Nanobody edits against an Aeromonas peptidase S74 domain-containing protein

A methionine set in a loop between a serine and an aspartate marks this site, placing a flexible, greasy side chain among polar neighbors. The target is a peptidase S74 domain-containing protein from Aeromonas, possibly a single domain of it, and the binder is a 123-residue nanobody. All structures and binding outcomes here are computed, and none comes from an experiment.

Target sequence: MKTLPKDIKMANFFALPLARSMDGAIGDVVDRNGVSVFYVQDSKNFLGKTGAEKVELRNQYAEAAAIAVNAYDDMSARIEQLTAEIAELKAKLAEKQ

Starting nanobody: QVQLQESGGGLVQPGGSLRLSCAASGDLSGLIWMGWYRQAPGHQRELVAVKFSAGLTYYTESVKGRFTISRDNARKMVYLQMNSLKPEDTAVYYCNALISRRRGGRYERYHYWGQGTQVTVSS

Folding the sequences together gives this model.
């Protein structure tokens, strides 16, 4: 299985932040330049939903995806920072033994 | 049709503050975001700050922590509070609105620009 590179950054792929367009285009996500970067299509996973329910779900999925992409770089950097702090604390604990 | 009118530019000393205002008129339905660009002599126009209709805000790195964009939907206003101003902030500042219109079953997006307001930071 191929893993992602450990230094992948969303800012290299997207002009962050991403946001829902809020212009009536269902499931549409725009970048800081106002350019559509992706949209959530209708899905067979929505089988049995009304038209209004599908619109709501597509917009919710678009928002969730935008939130995840916007948070990725900061979360990755924080994980790296915390990992280094844990290693430092472990070394200090070993010195006290 | 949308018209944008900036105000609040001027001359200020380094470390000072200015508040830019942009009054929008016309049909703002379909608004994706409102924001501010700036252009210094000999440079390309650059995005400074954006307030998305979705509620998110973007600031270019050089102004983070010093500039605050805000929007008054009832008055159709967007503001840029500029604090701790530096000579590097000297530029013409443009208000911009990105608005979506439905045409023939698809969405077309249009930028509307103000005429610009000069900000000069000099001792």

Numbering is sequential along each chain, without an antibody scheme. At the start, the binder's CDR2 lies against target Pro17, Ala19, Met22 and Arg32, and Trp33 in CDR1 rests on target Asn33 and Gly34. In CDR3, Ser100, Tyr107 and Arg109 meet target Asp23, with Arg109 also pairing with Asp28. Every edit is to the binder, and each variant is built on and compared with the current lead, initially this design.

Variant 1 changes leucine 31 to phenylalanine, tyrosine 58 to phenylalanine, leucine 98 to glutamate and serine 100 to threonine. It is predicted to impair binding severely, and no reliable pose emerges. In the lead, Leu98 rests on target Gly34, Tyr58 lies against target Pro17 and Arg32, and Ser100 hydrogen-bonds to target Asp23. A charge at the nonpolar Leu98 contact may be costly, but the edits cannot be separated.

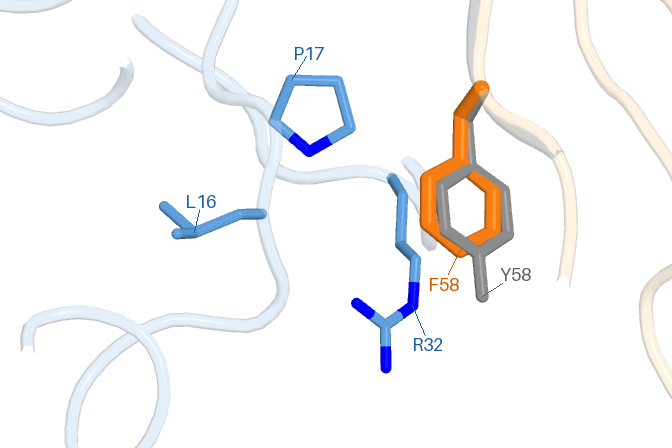
Tyrosine 58 to phenylalanine, overlaid on the earlier pose near target Leu16, Pro17 and Arg32, with the old side chain gray, the new one orange and target residues blue. These views use one predicted model apiece and draw its polar contacts as dashes; the discussion ignores those that don't recur across predictions.

Variant 2 combines leucine 31 to valine, phenylalanine 52 to leucine, leucine 98 to phenylalanine and arginine 102 to tyrosine. The set is predicted to improve binding and becomes the current lead. The pose shifts: Leu52 in CDR2 keeps target Ala19 but gives up Pro17, Asp31 and Arg32, while binder Trp33 gains Pro17 and Ala19 and framework Leu47 gains Pro17. Binder Leu56 leaves Ala19, and Tyr58 leaves Arg32. Phe98 stays on target Gly34, and positions 31 and 102 make little or no contact. The smaller residue at 52 may let the tryptophan settle against the target loop.

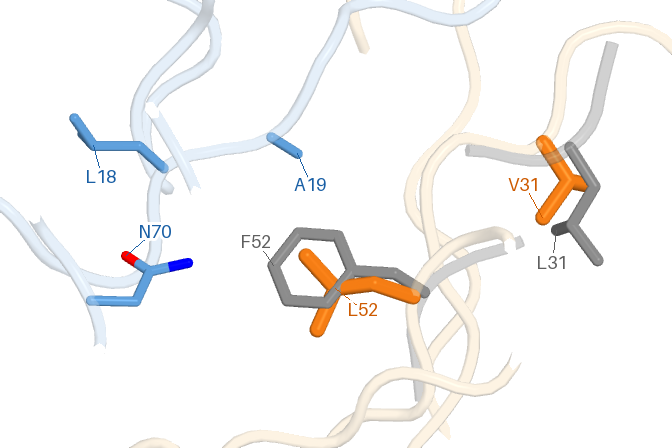
Phenylalanine 52 to leucine and leucine 31 to valine, with the old binder overlaid on the new pose near target Leu18, Ala19 and Asn70.

In variant 3, tryptophan 33 to phenylalanine and serine 53 to aspartate are predicted to impair binding. The smaller ring retains target Pro17 and Arg32 but no longer reaches Ala19. Asp53 stays on target Met22 and loses the serine's hydrogen bond to Glu63 in the target helix, plausibly because two carboxylates repel.

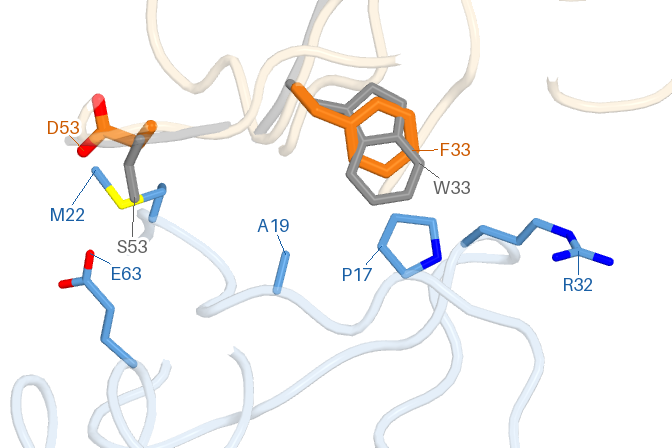
Tryptophan 33 to phenylalanine and serine 53 to aspartate, with target Pro17, Ala19, Met22, Arg32 and Glu63.

Variant 4 carries alanine 54 to asparagine and tyrosine 110 to aspartate. It is predicted to improve binding and takes over as the current lead. Ala54 in CDR2 only grazes target Glu63, whereas Asn54 lies against it and forms a hydrogen bond, as suits an amide donor beside a carboxylate. Position 110 has no lasting contact in either form, so the asparagine is the likelier contributor.

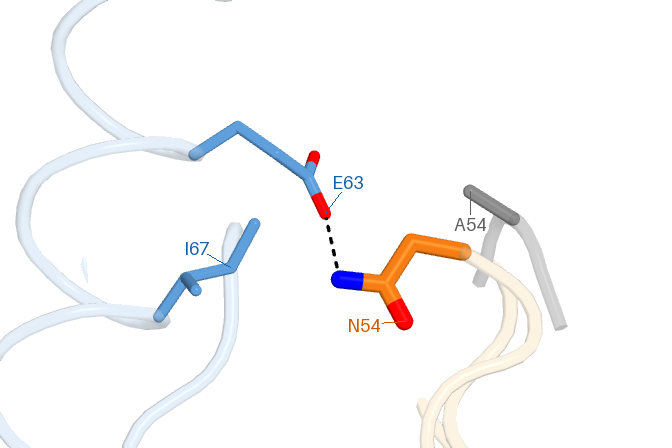
Alanine 54 to asparagine, with target Glu63 and Ile67.

Variant 5 changes valine 31 to leucine, leucine 52 to phenylalanine, phenylalanine 98 to leucine and glutamate 108 to aspartate, and is predicted to impair binding. Phe52 adds target Pro17 and binder Tyr58 gains target Asn70, but Leu98 keeps only Gly34 where the ring also covers target Val30. That lost hydrophobic cover may outweigh the gains. Position 31 remains marginal, and 108 stays off the interface.

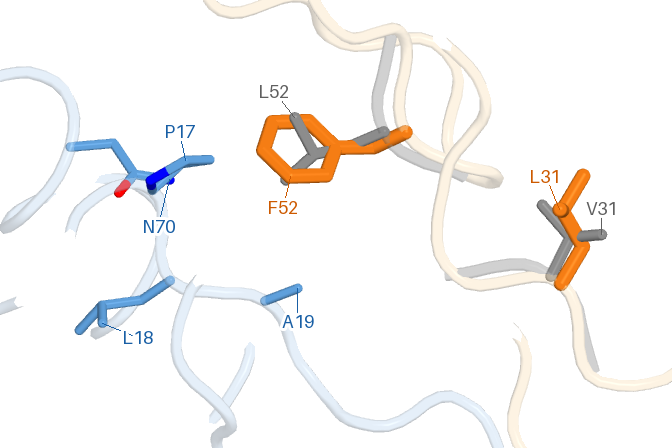
Leucine 52 to phenylalanine and valine 31 to leucine, with target Pro17, Leu18, Ala19 and Asn70.

Variant 6 brings together isoleucine 32 to leucine, tyrosine 58 to aspartate, phenylalanine 98 to leucine and arginine 109 to glutamate. These are predicted to impair binding greatly, leaving no dependable pose. The lead's Arg109 forms salt bridges with target Asp23 and Asp28, so a glutamate would probably replace attraction with repulsion. Also at stake are Tyr58's cover of target Leu16 and Pro17, Phe98's of Val30, and Ile32's fit against Ser21 and Met22.

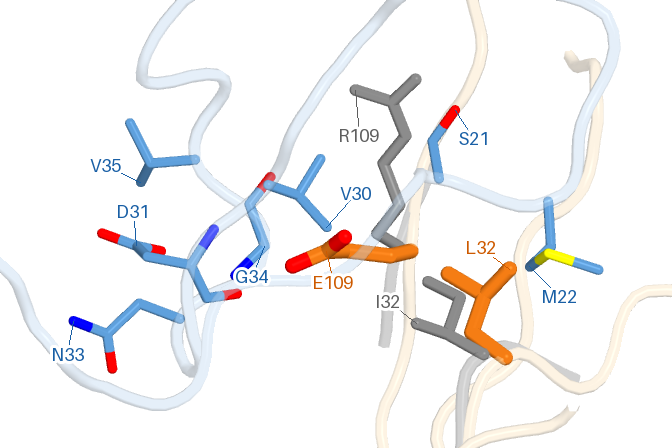
Arginine 109 to glutamate and isoleucine 32 to leucine, overlaid on the earlier pose near target Ser21, Met22, Val30 and Gly34.

Glycine 30 to methionine and phenylalanine 98 to alanine make up variant 7, which is predicted to impair binding sharply. Its placement on the target is uncertain. A methyl group is unlikely to replace a ring spanning target Val30 and Gly34, although added bulk in CDR1, where Gly30 just brushes target Met22, could also matter.

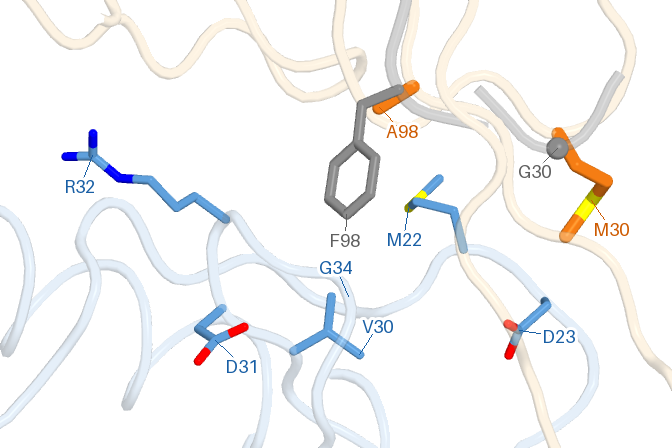
Phenylalanine 98 to alanine and glycine 30 to methionine, overlaid on the earlier pose near target Met22, Asp23, Val30 and Gly34.

Variant 8 changes valine 31 to tyrosine, phenylalanine 98 to arginine, serine 100 to histidine and histidine 111 to glutamine. It is predicted to impair binding. Arg98 hydrogen-bonds to the backbone of target Asn33 but leaves Val30, and His100 trades the serine's bond to target Asp23 for one to Ser21. Gln111 loses the histidine's bond to the target Arg32 backbone, binder Tyr107 lets go of target Gly24, and Tyr31 remains peripheral. The new polar contacts apparently do not repay these losses.

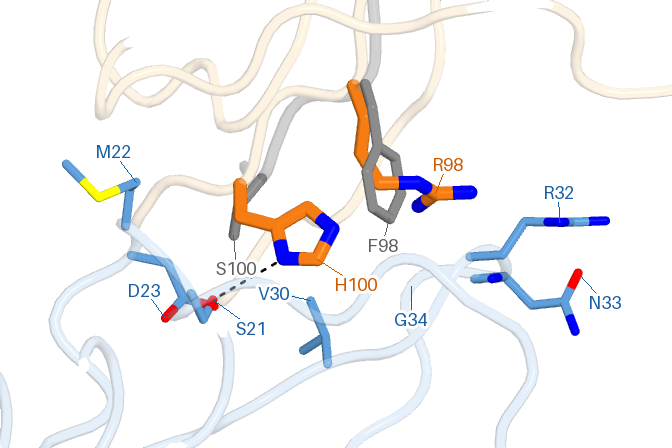
Phenylalanine 98 to arginine and serine 100 to histidine, with target Ser21, Asp23, Val30, Asn33 and Gly34.

In variant 9, glycine 30 to asparagine and valine 31 to leucine are predicted to improve binding, and both enter the current lead. Asn30 rests against target Asp23, giving CDR1 a contact that glycine lacks, though no hydrogen bond appears. Leu31, like the valine, only skims target Met22, which suggests that the neutral, polar asparagine matters more.

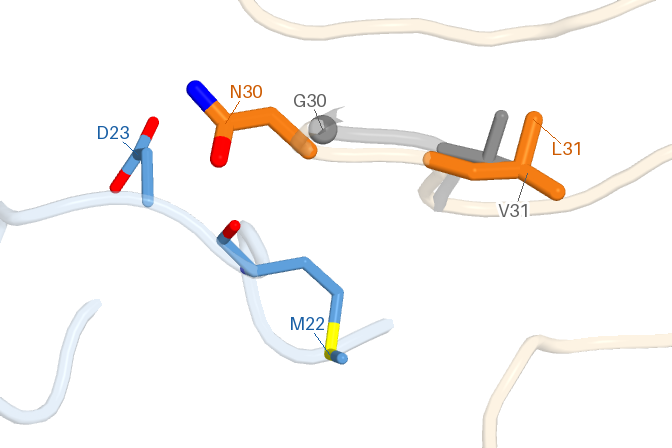
Glycine 30 to asparagine and valine 31 to leucine, with target Met22 and Asp23.

Variant 10 comprises serine 53 to tyrosine, asparagine 54 to aspartate, phenylalanine 98 to tyrosine and tyrosine 107 to glutamate. It is predicted to impair binding heavily and yields no credible pose. In the lead, Tyr107 covers target Asp23, Gly24 and Ala25 and bonds to the Gly24 backbone. Glu107 and Asp54 would put negative charge beside target Asp23 and Glu63, respectively, a plausible penalty that masks any effect of the new tyrosines.

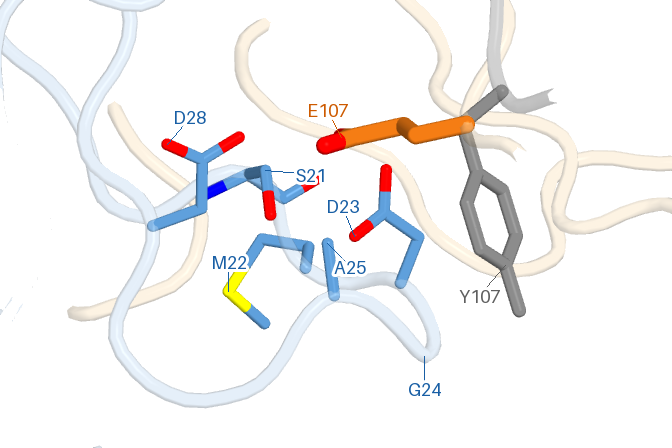
Tyrosine 107 to glutamate, overlaid on the earlier pose near target Asp23, Gly24, Ala25 and Asp28.

Variant 11 pairs tryptophan 33 to valine with valine 50 to threonine and is predicted to impair binding markedly, with no settled pose. Valine is probably too short to span target Pro17, Ala19 and Arg32 as the indole does. The edit at 50 also adds a hydroxyl at a faint contact with Pro17.

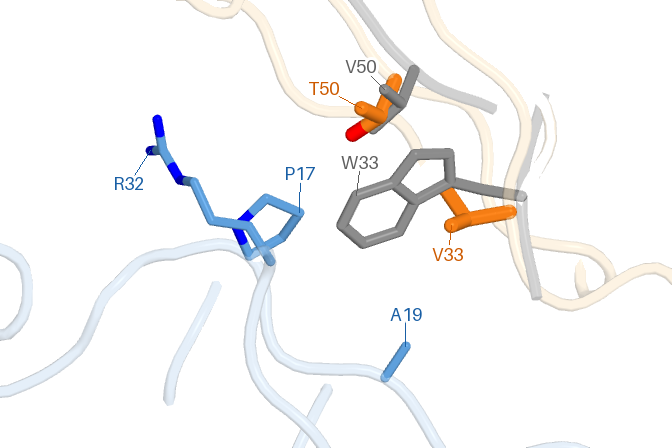
Tryptophan 33 to valine and valine 50 to threonine, overlaid on the earlier pose near target Pro17, Ala19 and Arg32.

Variant 12 changes leucine 52 to phenylalanine, tyrosine 58 to glycine, serine 100 to alanine and tyrosine 107 to isoleucine. The combination is predicted to impair binding severely, and its pose is unresolved. Ala100 and Ile107 lack side-chain groups that could hydrogen-bond to target Asp23 and Gly24, and Gly58 offers no ring to Leu16 and Pro17. Any of these, or the extra bulk beside target Ala19, could contribute.

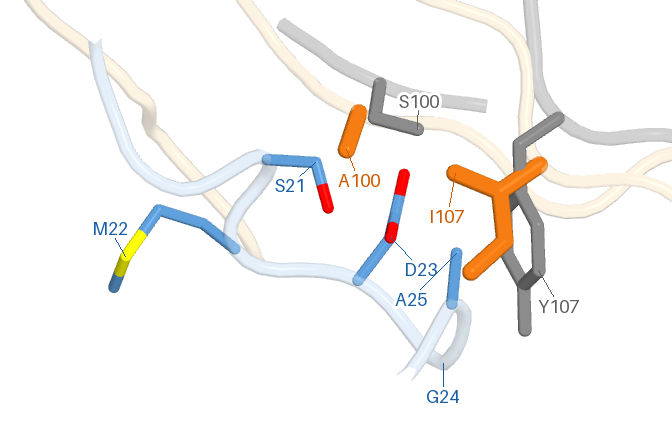
Tyrosine 107 to isoleucine and serine 100 to alanine, overlaid on the earlier pose near target Ser21, Asp23, Gly24 and Ala25.

In variant 13, asparagine 30 to tyrosine and phenylalanine 98 to serine are predicted to impair binding greatly. No trustworthy pose results. The lead's Phe98 lies across target Val30, Arg32 and Gly34, a surface that serine probably cannot cover. As in variant 7, however, a larger residue at binder position 30 shares the suspicion.

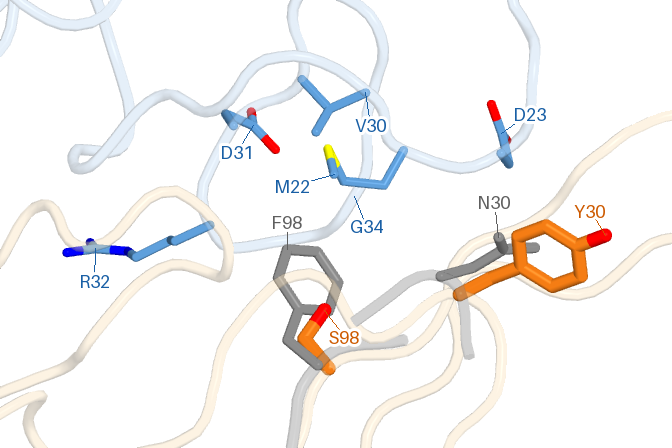
Phenylalanine 98 to serine and asparagine 30 to tyrosine, with target Asp23, Val30, Arg32 and Gly34.

Variant 14 combines serine 53 to aspartate, tyrosine 58 to tryptophan, phenylalanine 98 to tryptophan and serine 100 to glycine, and is predicted to impair binding. Both tryptophans keep their predecessors' contacts. Gly100, however, loses the hydrogen bond to target Asp23, and Asp53 loosens from target Met22. Binder Asn30 moves from Asp23 to Met22, Tyr107 loses its bond to Gly24, and Trp33 leaves Ala19. A weaker hold on this target loop is the likely cost.

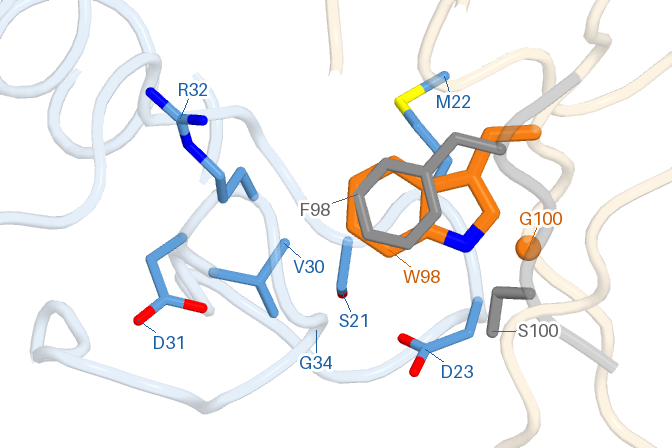
Phenylalanine 98 to tryptophan and serine 100 to glycine, with target Ser21, Asp23, Val30, Arg32 and Gly34.

Variant 15, with tryptophan 33 to phenylalanine and phenylalanine 98 to leucine, is predicted to impair binding. Phe33 retains target Arg32 but loses Pro17 and Ala19, while Leu98 retains target Gly34 but loses Val30 and Arg32. Both replacements are hydrophobic, so size and shape appear to matter as well.

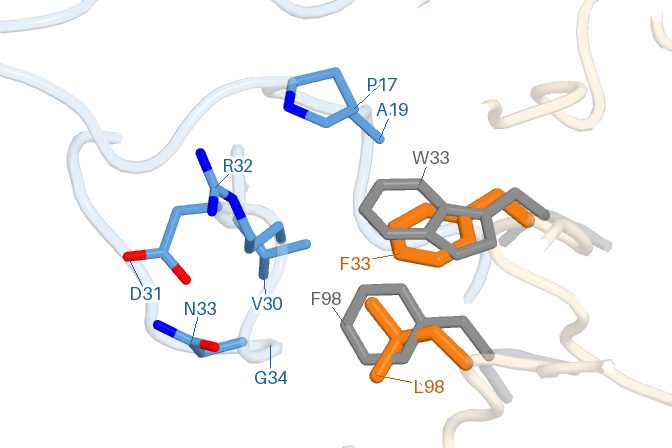
Phenylalanine 98 to leucine and tryptophan 33 to phenylalanine, with target Pro17, Ala19, Val30, Arg32 and Gly34.

Variant 16 changes asparagine 54 to serine, leucine 56 to alanine, tyrosine 102 to lysine and glutamate 108 to aspartate. It is predicted to leave binding about the same, and the current lead stands. Ser54 preserves the hydrogen bond to target Glu63, and positions 102 and 108 remain out of steady contact. Ala56 gives up the leucine's contact with target Ile67, which therefore seems dispensable here.

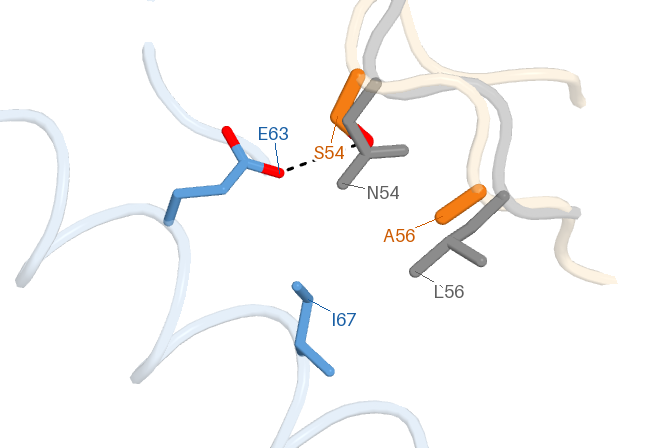
Asparagine 54 to serine and leucine 56 to alanine, with target Glu63 and Ile67.

In variant 17, leucine 31 to phenylalanine and leucine 52 to tyrosine are predicted to impair binding strongly. Tyr52 adds target Pro17 and a hydrogen bond to the Leu18 backbone, and binder Leu47, Tyr58 and Phe98 also gain contacts. Phe31 remains marginal. Yet binder Asn30 loses target Asp23, and Ile32 and Ser53 both lose target Met22. Added bulk may pry the binder off that stretch, though the contacts only partly explain so large a drop.

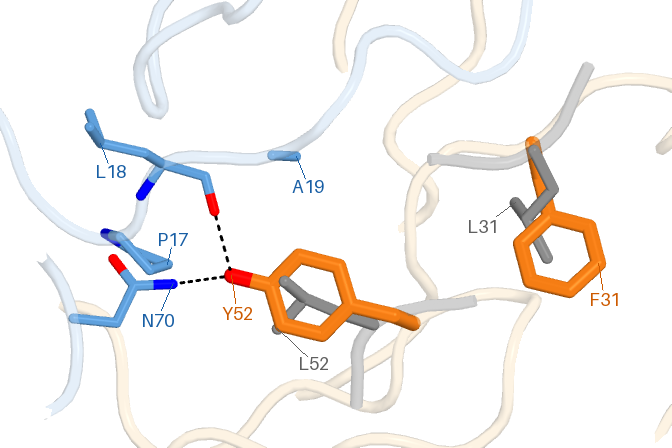
Leucine 52 to tyrosine and leucine 31 to phenylalanine, with target Pro17, Leu18, Ala19 and Asn70.

Variant 18 carries isoleucine 32 to methionine, asparagine 54 to serine, tyrosine 58 to tryptophan and tyrosine 107 to tryptophan. It is predicted to impair binding. Met32 keeps target Met22 but loses Ser21, and Trp107 loses both target Ala25 and the bond to Gly24. Ser54 this time fails to bond to target Glu63, so that interaction seems to depend on context. Trp58 keeps the tyrosine's contacts, while binder Asn30 slips off target Asp23.

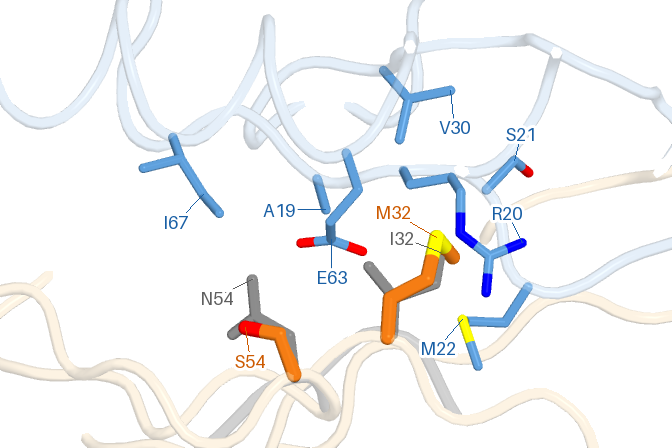
Isoleucine 32 to methionine and asparagine 54 to serine, with target Ser21, Met22, Glu63 and Ile67.

The best design overall is variant 9, which has a confidently modelled interface and is predicted to improve binding greatly over the start. It carries forward Asn30, Leu52, Asn54, Phe98, Tyr102 and Asp110, with position 31 back at leucine.

Final nanobody: QVQLQESGGGLVQPGGSLRLSCAASGDLSNLIWMGWYRQAPGHQRELVAVKLSNGLTYYTESVKGRFTISRDNARKMVYLQMNSLKPEDTAVYYCNAFISRYRGGRYERDHYWGQGTQVTVSS

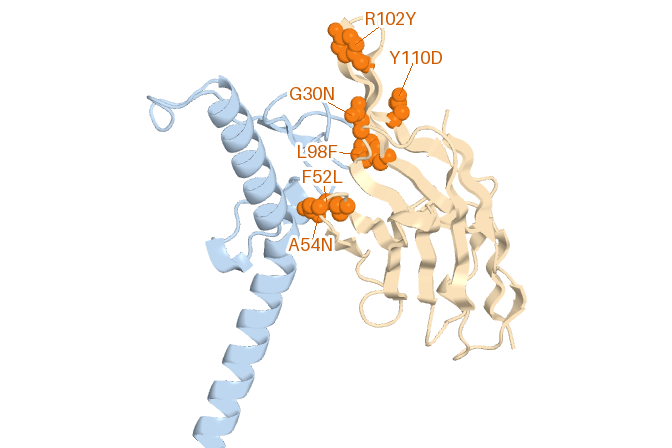
The final complex, with the target pale blue, the binder pale orange and side chains that differ from the start as orange spheres.

The predictions favor broad rings on the target's nonpolar surfaces: binder Trp33 across Pro17, Ala19 and Arg32, Phe98 across Val30, Arg32 and Gly34, and Tyr58 on Leu16 and Pro17. They prefer leucine to an aromatic at binder position 52, beside target Ala19, with binder Ile32 and Ser53 staying against target Met22.

Around the target's acidic residues, they favor donors and positive charge. Binder Arg109 bridges Asp23 and Asp28, Ser100 bonds to Asp23 with Asn30 resting alongside, and Asn54 bonds to Glu63, where serine can sometimes serve. Binder Tyr107 and His111 bond to the target backbone at Gly24 and Arg32, and framework Lys64 pairs with target Asp74. Binder positions 56, 102 and 108 appear tolerant.

Because the edits come in groups, individual preferences remain inferences. On that basis, the predictions argue against acidic side chains facing target Asp23, Asp28 or Glu63, against smaller residues at binder positions 33 and 98, and against new contacts gained at the expense of the target loop from Met22 to Gly24.